Designing a nanobody against LC3C

The target is microtubule associated protein 1 light chain 3 gamma (LC3C): MPPPQKIPSVRPFKQRKSLAIRQEEVAGIWAKFPNKIPVIVERYPREKFLPLLDKTKFLVPQELTMTQSLSIIRSRMVLRDTEAFYLLVNNKSLVSMSATMAEIYRDYKDEDGFVYKTYASQETFGCLESSAPLGWEQP

The starting nanobody, numbered sequentially rather than by an antibody scheme, is: QLQLVESGGGLVQAGGSMRLSCAASGFGNINTMGWHRQAPGKQRELVAKIQGSSTEYDDSVKGRFTISRDNTKNTVYLQMNSLKVEDTAVYYCAALTVDDEIIDKYWGQGTQVTVSS

Structure prediction before any mutation:
């Protein structure tokens, strides 16, 4: 049987656009949508199972929670009911699911003015979050 | 024209029941609908919300209030039972929309609910 087709990869937003261009984009967003928070949502770099989203850049209200963010992102993917995924901030941090985008922007915004979120499957993220830390022996 | 129109508010005695309705017109992209309330001198607080088949309630109304949605009409309902004087507030319908990359939140004008002892 042929192997399953691999999900296509795309270069990260920061690799596709310079800092100056990203800052200019944020300035333009604020000029048009002063009450929105600009968010970049990307697939975790080593993710093997989840599809790419149809869009990377999102403009969200300040009161949007992480729970709502996850629900919106899920609605844009065609996932089986048994498939779960995680939403990370800055490609590494799980934050409270009740945290608002205003709180996340205050604490995690990038130097370019975007907030960066990364989605990863339970298969990919759950293995990294096992009880045995990577590179360490169990006590 | 995008509108959220609440109806069904009014005066009711404690222990009574009331049903609020919110009709959304002009929307093709509603992700979540819900109800918030604001009592005099207090901040607006979430009462209940519905997204698809998923519902969420504030603890103070669990077991007394039920949110439901008619997907064919983009209408959300709030059935309020066993009403208390503390439920007196202006009730606002809210909708969270997703239009491609832009996510917005919309509010209705509110409907007064007054619970008399």
């Amino acid at each position: 049987m042929p192997p399953p087709q691999k999900i296509p990869s795309v270069r990260p937003f920061k690799q596709r656009k310079s800092l100056a261009i990203r800052q200019e984009e944020v300035a333009g967003i604020w000029a048009k949508f002063p009450n929105k928070i600009p968010v970049i949502v990307e697939r975790y770099p080593r993710e093997k199972f989840l599809p790419l989203l149809d869009k990377t850049k999102f403009l969200v209200p300040q009161e949007l929670t992480m729970t709502q963010s996850l629900s919106i992102i899920r609605s844009r993917m065609v996932l089986r009911d048994t498939e779960a995924f995680y939403l990370l901030v800055n490609n590494k941090s799980l934050v409270s699911m009740s945290a608002t985008m205003a709180e996340i922007y205050r604490d995690y915004k990038d130097e370019d003015g975007f907030v960066y979120k990364t989605y990863a499957s339970q298969e990919t993220f759950g293995c990294l979050e096992s009880s045995a830390p990577l590179g360490w022996e169990q006590p | 024209q995008l509108q959220l129109v609440e109806s069904g508010g009014g005066l009711v005695q404690a222990g009574g029941s009331m049903r609020l309705s919110c009709a959304a017109s002009g929307f093709g992209n509603i992700n979540t609908m819900g109800w918030h309330r604001q009592a005099p001198g207090k901040q607006r607080e979430l009462v209940a919300k519905i997204q698809g088949s998923s519902t969420e309630y504030d603890d103070s109304v669990k077991g007394r209030f039920t949110i439901s949605r008619d997907n064919t009409k983009n209408t959300v309902y709030l059935q309020m039972n066993s009403l208390k004087v503390e439920d007196t507030a202006v009730y606002y319908c809210a909708a969270l929309t997703v239009d491609d990359e832009i996510i917005d939140k919309y509010w209705g004008q509110g409907t007064q609910v007054t619970v008399s002892s």

All structures and binding effects here are model predictions, so experiments might show something different.

Problem: In round 1, what happens when the nanobody takes Q51S in CDR2 and D100Y in CDR3?

Solution: Predicted binding is reduced. In the starting design, binder Q51 hydrogen bonds to target S71, while binder D100 forms salt bridges with target K55 and R76. Serine has a shorter reach than glutamine and tyrosine has no negative charge, so either replacement could be costly. The variant cannot be placed reliably on the target, which leaves its contacts unknown. The starting design remains the baseline.

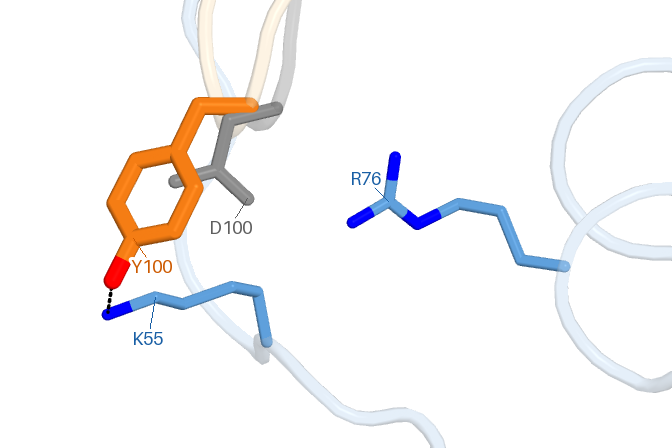
Binder D100Y is shown with target K55 and R76, with the old side chain in gray, the new one in orange and target residues in blue. The close-ups each come from a single predicted structure, whose polar contacts are dashed; the discussion ignores those that don't recur across predictions.

Problem: Round 2 tries N31F in CDR1. How does an aromatic ring compare with a small amide?

Solution: This variant is a far better predicted binder. Binder N31 only grazes target I72 and S75, whereas F31 rests against S71, I72 and S75 on a target helix. The ring probably covers the nonpolar surface around I72 more fully than the short, polar asparagine can. N31F is carried into the new baseline.

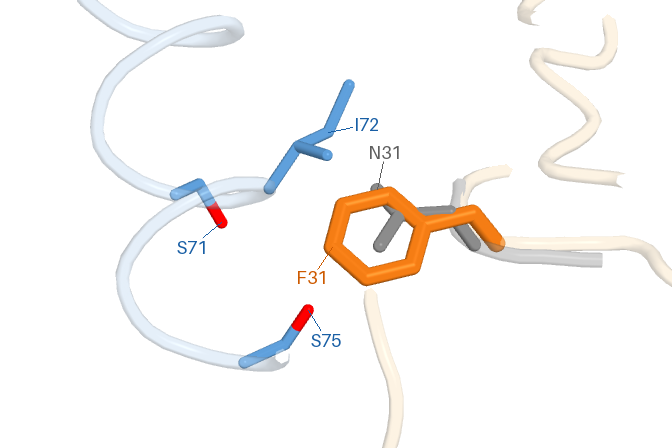
Binder N31F is shown beside target S71, I72 and S75.

Problem: What comes of exchanging two acidic CDR3 residues in round 3, through E101T and D104S?

Solution: Predicted binding is improved. Binder T101 keeps the glutamate's backbone pairing with target L59 and its contact with F58, and it also lies against target K55. Binder S104 hydrogen bonds to target K36 where D104 had a salt bridge, while binder I103 loses contact with target F58. Small hydroxyl side chains seem to suit this region despite the nearby lysines, although the credit cannot be divided between them. Both join the baseline.

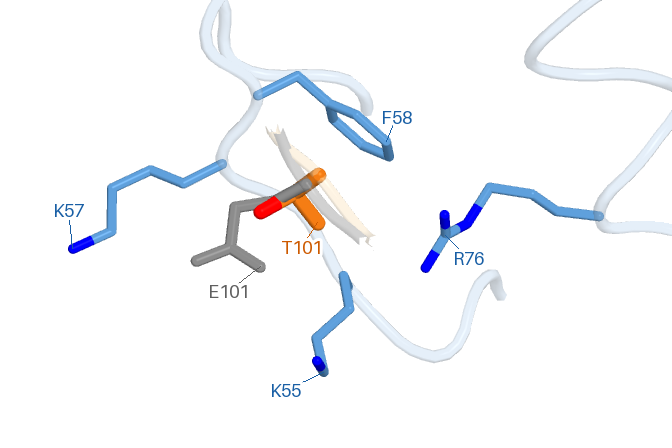
Binder E101T appears with target K55, K57, F58 and R76.

Problem: Round 4 pairs F31W with D100Q. How does the nanobody respond?

Solution: It scores far below the baseline. Binder W31 still meets target I72 and S75 but lacks phenylalanine's contact with S71. Binder Q100 keeps a backbone hydrogen bond to target R76 and gives up the salt bridges to K55 and R76. Binder L96 also parts from target Q68, and new contacts from binder T101 and I102 do not make up the difference. The lost charge, the bulkier ring or both may be responsible. Neither replacement is kept.

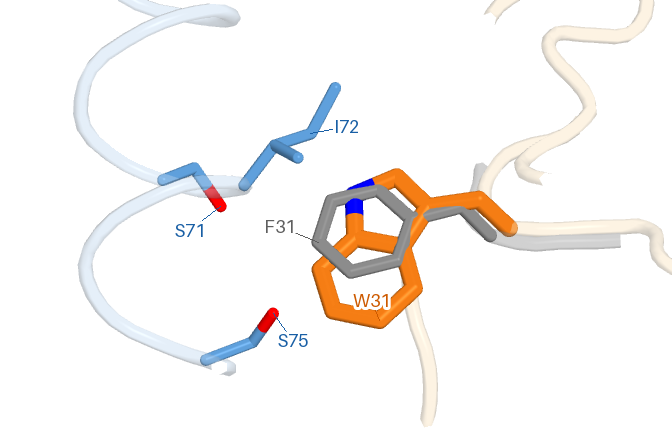
Binder F31W is drawn with target S71, I72 and S75.

Problem: What does I103D, alone in CDR3, do in round 5?

Solution: It is predicted to weaken binding greatly, and the baseline stands. Binder I103 nestles among target V60, P61 and I72, while its backbone hydrogen bonds to K36 and L59. No trustworthy arrangement emerges for the aspartate variant. The likely trouble is that it removes hydrophobic contact and brings a charge into a nonpolar site, where shedding water is expensive.

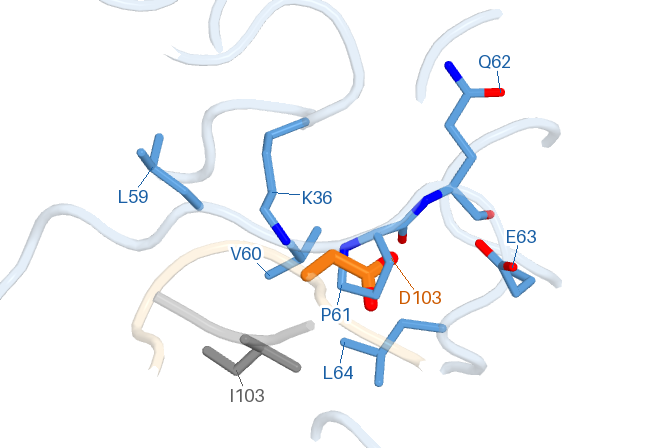
Binder I103D is laid onto the baseline's pose, near target K36, L59, V60, P61 and L64.

Problem: Round 6 makes a single CDR3 replacement, V98Y. What is its effect?

Solution: Predicted binding is sharply reduced. Binder V98 sits against target I72, but Y98 finds no lasting contact with the target. Binder T101 gains a hydrogen bond to the backbone of target K57, which is evidently not enough. A plausible reading is that the large ring cannot use the space that fits a compact valine. V98 stays.

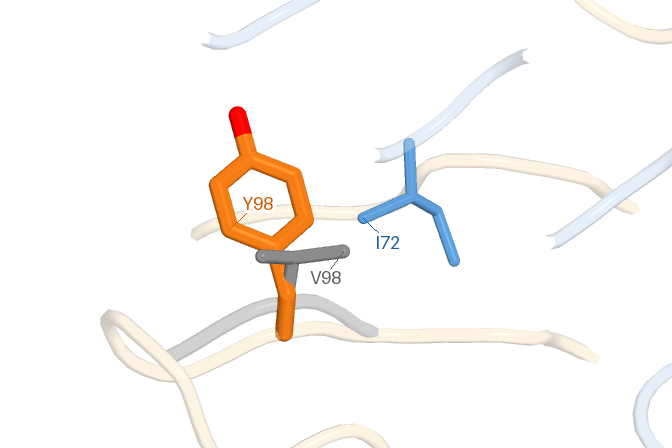
Binder V98Y is shown with target I72.

Problem: How do T32E in CDR1 and I103Y in CDR3 fare together in round 7?

Solution: The pair scores above the baseline. Binder T32 had no stable partner, and the longer E32 reaches target Q68 with a hydrogen bond. Binder Y103 preserves isoleucine's backbone bonds and its contacts with target V60 and I72, trades P61 for F58, and adds a hydrogen bond to R76. Tyrosine may suit the site because it offers a nonpolar ring with a polar tip, though neither replacement is tested alone.

The neighbors adjust too. Binder L96 shifts from target Q68 to P61, binder T101 bonds to the backbone of target K57, and binder I102 meets target K36. Meanwhile, binder Q51 and V98 let go of target S71 and I72, respectively. Both replacements enter the baseline.

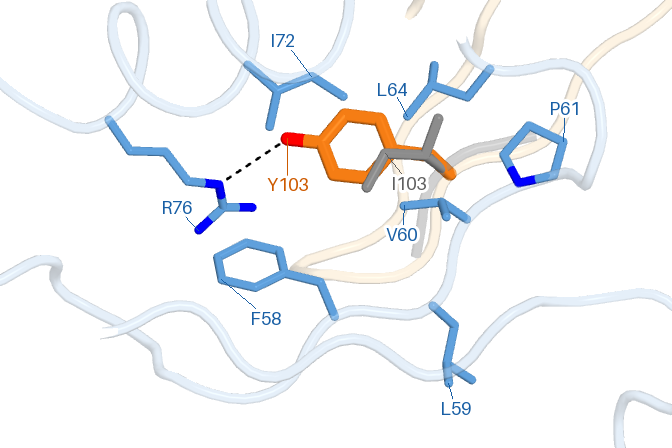
Binder I103Y appears among target F58, V60, P61, I72 and R76.

Problem: Round 8 brings D100G and K105F into CDR3. Where does that leave the design?

Solution: It is a poorer predicted binder. Binder G100 retains the backbone hydrogen bond to target R76 but has no side chain to pair with K55. Binder F105 touches target P61 and E63 just as the lysine did, though without a positive charge to complement E63. Binder I102 loses its contact with target K36, and binder W107 loses its hydrogen bond to target E63. Weaker charge matching is a reasonable explanation, and both replacements are dropped.

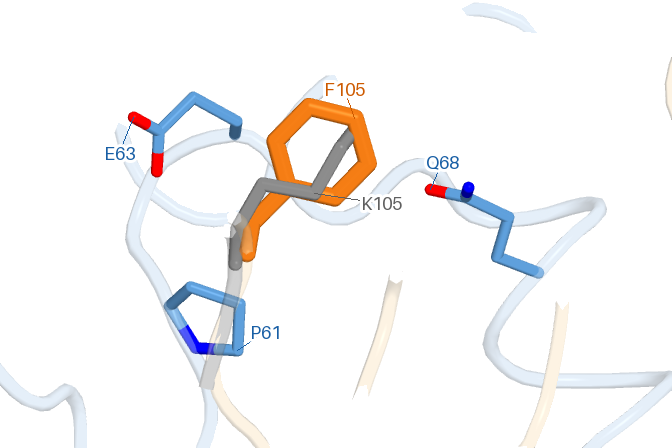
Binder K105F is drawn beside target P61, E63 and Q68.

Problem: What follows from the CDR3 replacements L96Y and T101E in round 9?

Solution: Predicted binding is greatly reduced, so the baseline holds. Binder Y96 keeps leucine's contacts with target P61 and L64 and adds Q68. Binder E101 holds on to target F58 and L59 but loses threonine's contact with K55 and its hydrogen bond to the K57 backbone. Farther away, binder F31 slips off target S71 and S75, and binder W107 no longer bonds to target E63. The larger residue at 96 may nudge the nanobody out of position, but its effect is mixed with that of T101E.

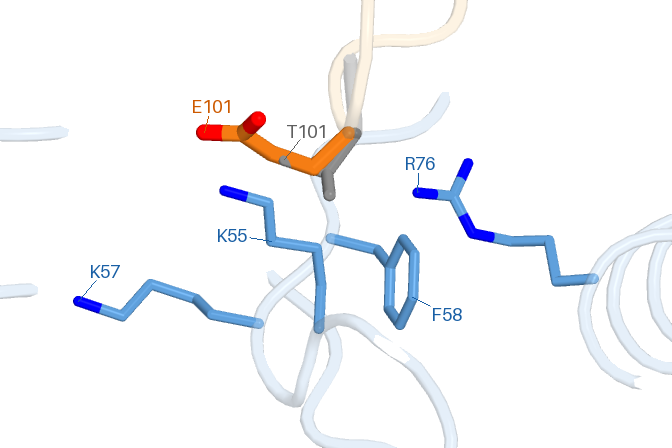
Binder T101E is shown with target K55, K57, F58 and R76.

Problem: Round 10 combines K49S in CDR2 with T101V in CDR3. How does this compare with the baseline?

Solution: The variant scores far below it and is set aside. Binder K49 only brushes target T67 and Q68, and S49 makes no persistent contact. Valine resembles threonine in shape, and binder V101 lies against target K55, K57 and F58, but it lacks the hydroxyl that bonds to the K57 backbone. Binder L96 and I102 also separate from target P61 and K36, respectively. The missing hydroxyl may matter, and K49 may contribute more than its faint contacts suggest.

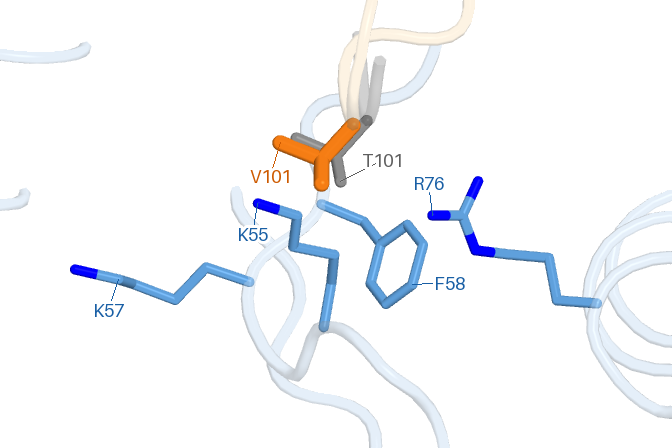
Binder T101V appears beside target K55, K57, F58 and R76.

Problem: In round 11, what do L96F and D100E do in CDR3?

Solution: They are predicted to weaken binding substantially. Binder F96 touches target P61 and L64 as leucine did, and binder E100 preserves the salt bridge to target K55 and the backbone bond to R76. The visible loss is between binder F31 and target S75. Both new side chains are larger, which might strain the fit, but the contacts do not explain so large a drop. Neither is carried forward.

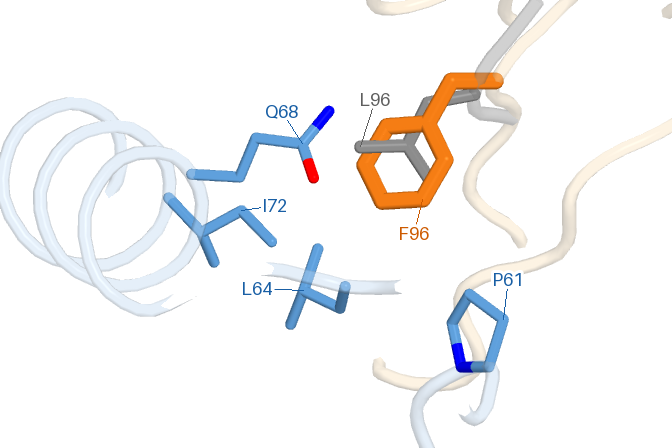
Binder L96F is drawn with target P61, L64, Q68 and I72.

Problem: Round 12 introduces T101P and returns to isoleucine with Y103I. What is the result?

Solution: Predicted binding is reduced. Binder P101 keeps the backbone pairing with target L59 but loses threonine's contacts with K55, K57 and F58. Binder I103 regains target P61 while giving up F58 and the hydrogen bond to R76. Binder L96 and V98 recover their earlier partners, but binder D100 disengages from target K55 and R76. Proline's rigid ring may distort this stretch of CDR3, and losing tyrosine may add to the cost. The baseline is retained.

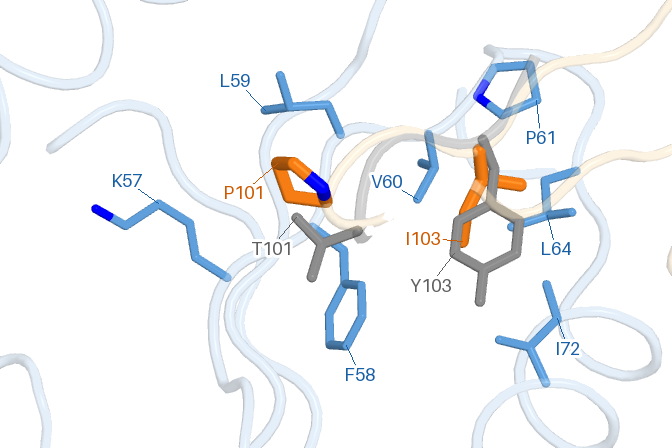
Binder Y103I and T101P are shown with target K57, F58, L59, V60, P61 and I72.

Problem: What happens in round 13, with F31Q in CDR1 and S104F in CDR3?

Solution: The result is a poorer predicted binder. Binder Q31 merely skims target S75, where F31 covered S71, I72 and S75. Binder F104 exchanges serine's hydrogen bond to target K36 for packing against F33 and K36, and binder D100 loses its salt bridge to target K55. Given round 2, removing the ring at 31 is a likely cause, and the effect of F104 alone is unknown. Both replacements are discarded.

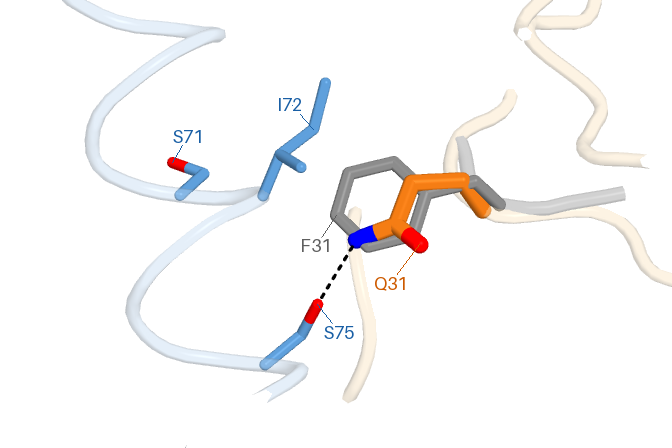
Binder F31Q appears with target S71, I72 and S75.

Problem: Round 14 makes E32S in CDR1 and T101E in CDR3. How does the design fare?

Solution: It scores below the baseline, which stays in place. Binder S32 has no regular target partner, so the hydrogen bond from E32 to target Q68 is gone. Binder E101 lies against target K57 and F58 and still pairs with L59, but it loses the K55 contact and the bond to the K57 backbone. Serine is probably too short at one site and glutamate poorly shaped for the other, though their shares cannot be separated.

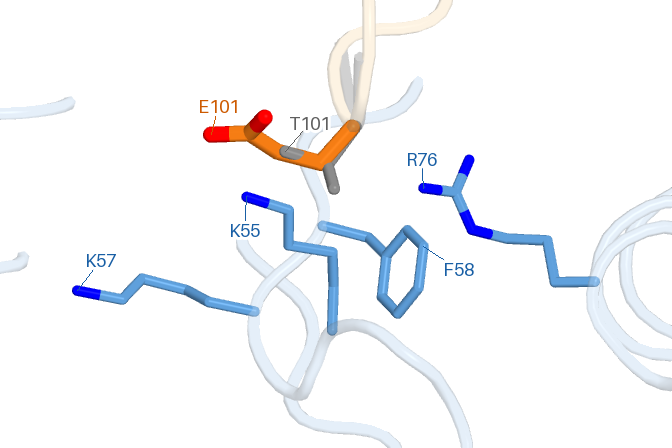
Binder T101E is drawn alongside target K55, K57, F58 and R76.

Problem: What do F31L in CDR1 and Y103E in CDR3 bring in round 15?

Solution: Together they are predicted to weaken binding severely, and neither is kept. In the baseline, binder F31 covers the target helix and binder Y103 sits among target F58, V60 and I72. The variant yields no dependable structure of the complex, so its contacts cannot be compared. As in round 5, an acid at 103 probably conflicts with nonpolar surroundings, and leucine at 31 may cover less of the helix.

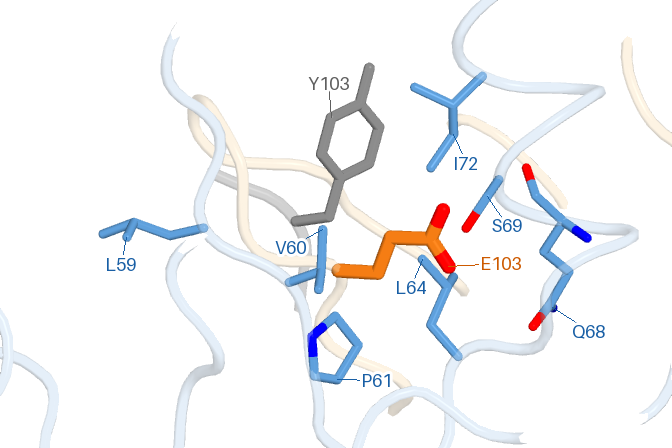
Binder Y103E is laid onto the baseline's pose, near target L59, V60, P61, L64 and I72.

The best design overall comes from round 7 and carries N31F, T32E, E101T, I103Y and D104S. It is a far better predicted binder than the starting nanobody, and its interface is modelled with confidence.

Its sequence is: QLQLVESGGGLVQAGGSMRLSCAASGFGNIFEMGWHRQAPGKQRELVAKIQGSSTEYDDSVKGRFTISRDNTKNTVYLQMNSLKVEDTAVYYCAALTVDDTIYSKYWGQGTQVTVSS

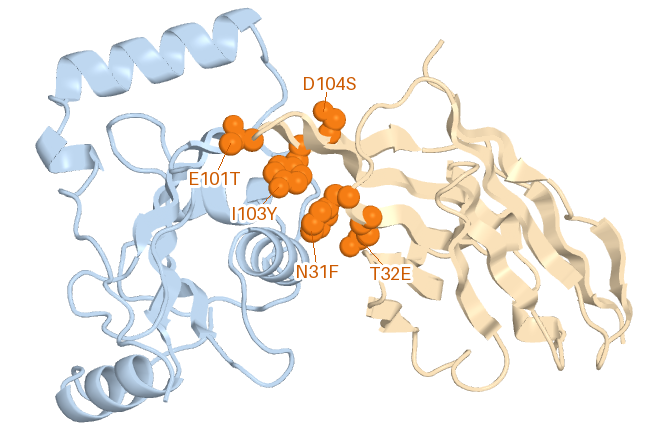
The whole final complex is shown with the target in pale blue, the binder in pale orange and the side chains that differ from the start as orange spheres.

The predictions favor a binder whose CDR3 runs along the target's K57 to V60 strand, with binder positions 101 and 103 pairing backbone to backbone with target L59. Position 103 calls for a large, mostly nonpolar side chain, and the best design uses a tyrosine that also bonds to target R76. At 101, the favored threonine offers a compact shape and a hydroxyl for the backbone of target K57. The clearest single gain is phenylalanine at binder position 31, set against target S71, I72 and S75.

Around that core, the favored design has polar partners for polar target residues: binder D100 for K55, E32 for Q68, S104 for K36 and W107 for E63. Binder L96, I102 and K105 supply further packing. The predictions argue most directly against an acid at 103 and tyrosine at 98. With less certainty, because these changes come in pairs, they also discourage aromatic rings at 96 and replacing F31, D100 or T101.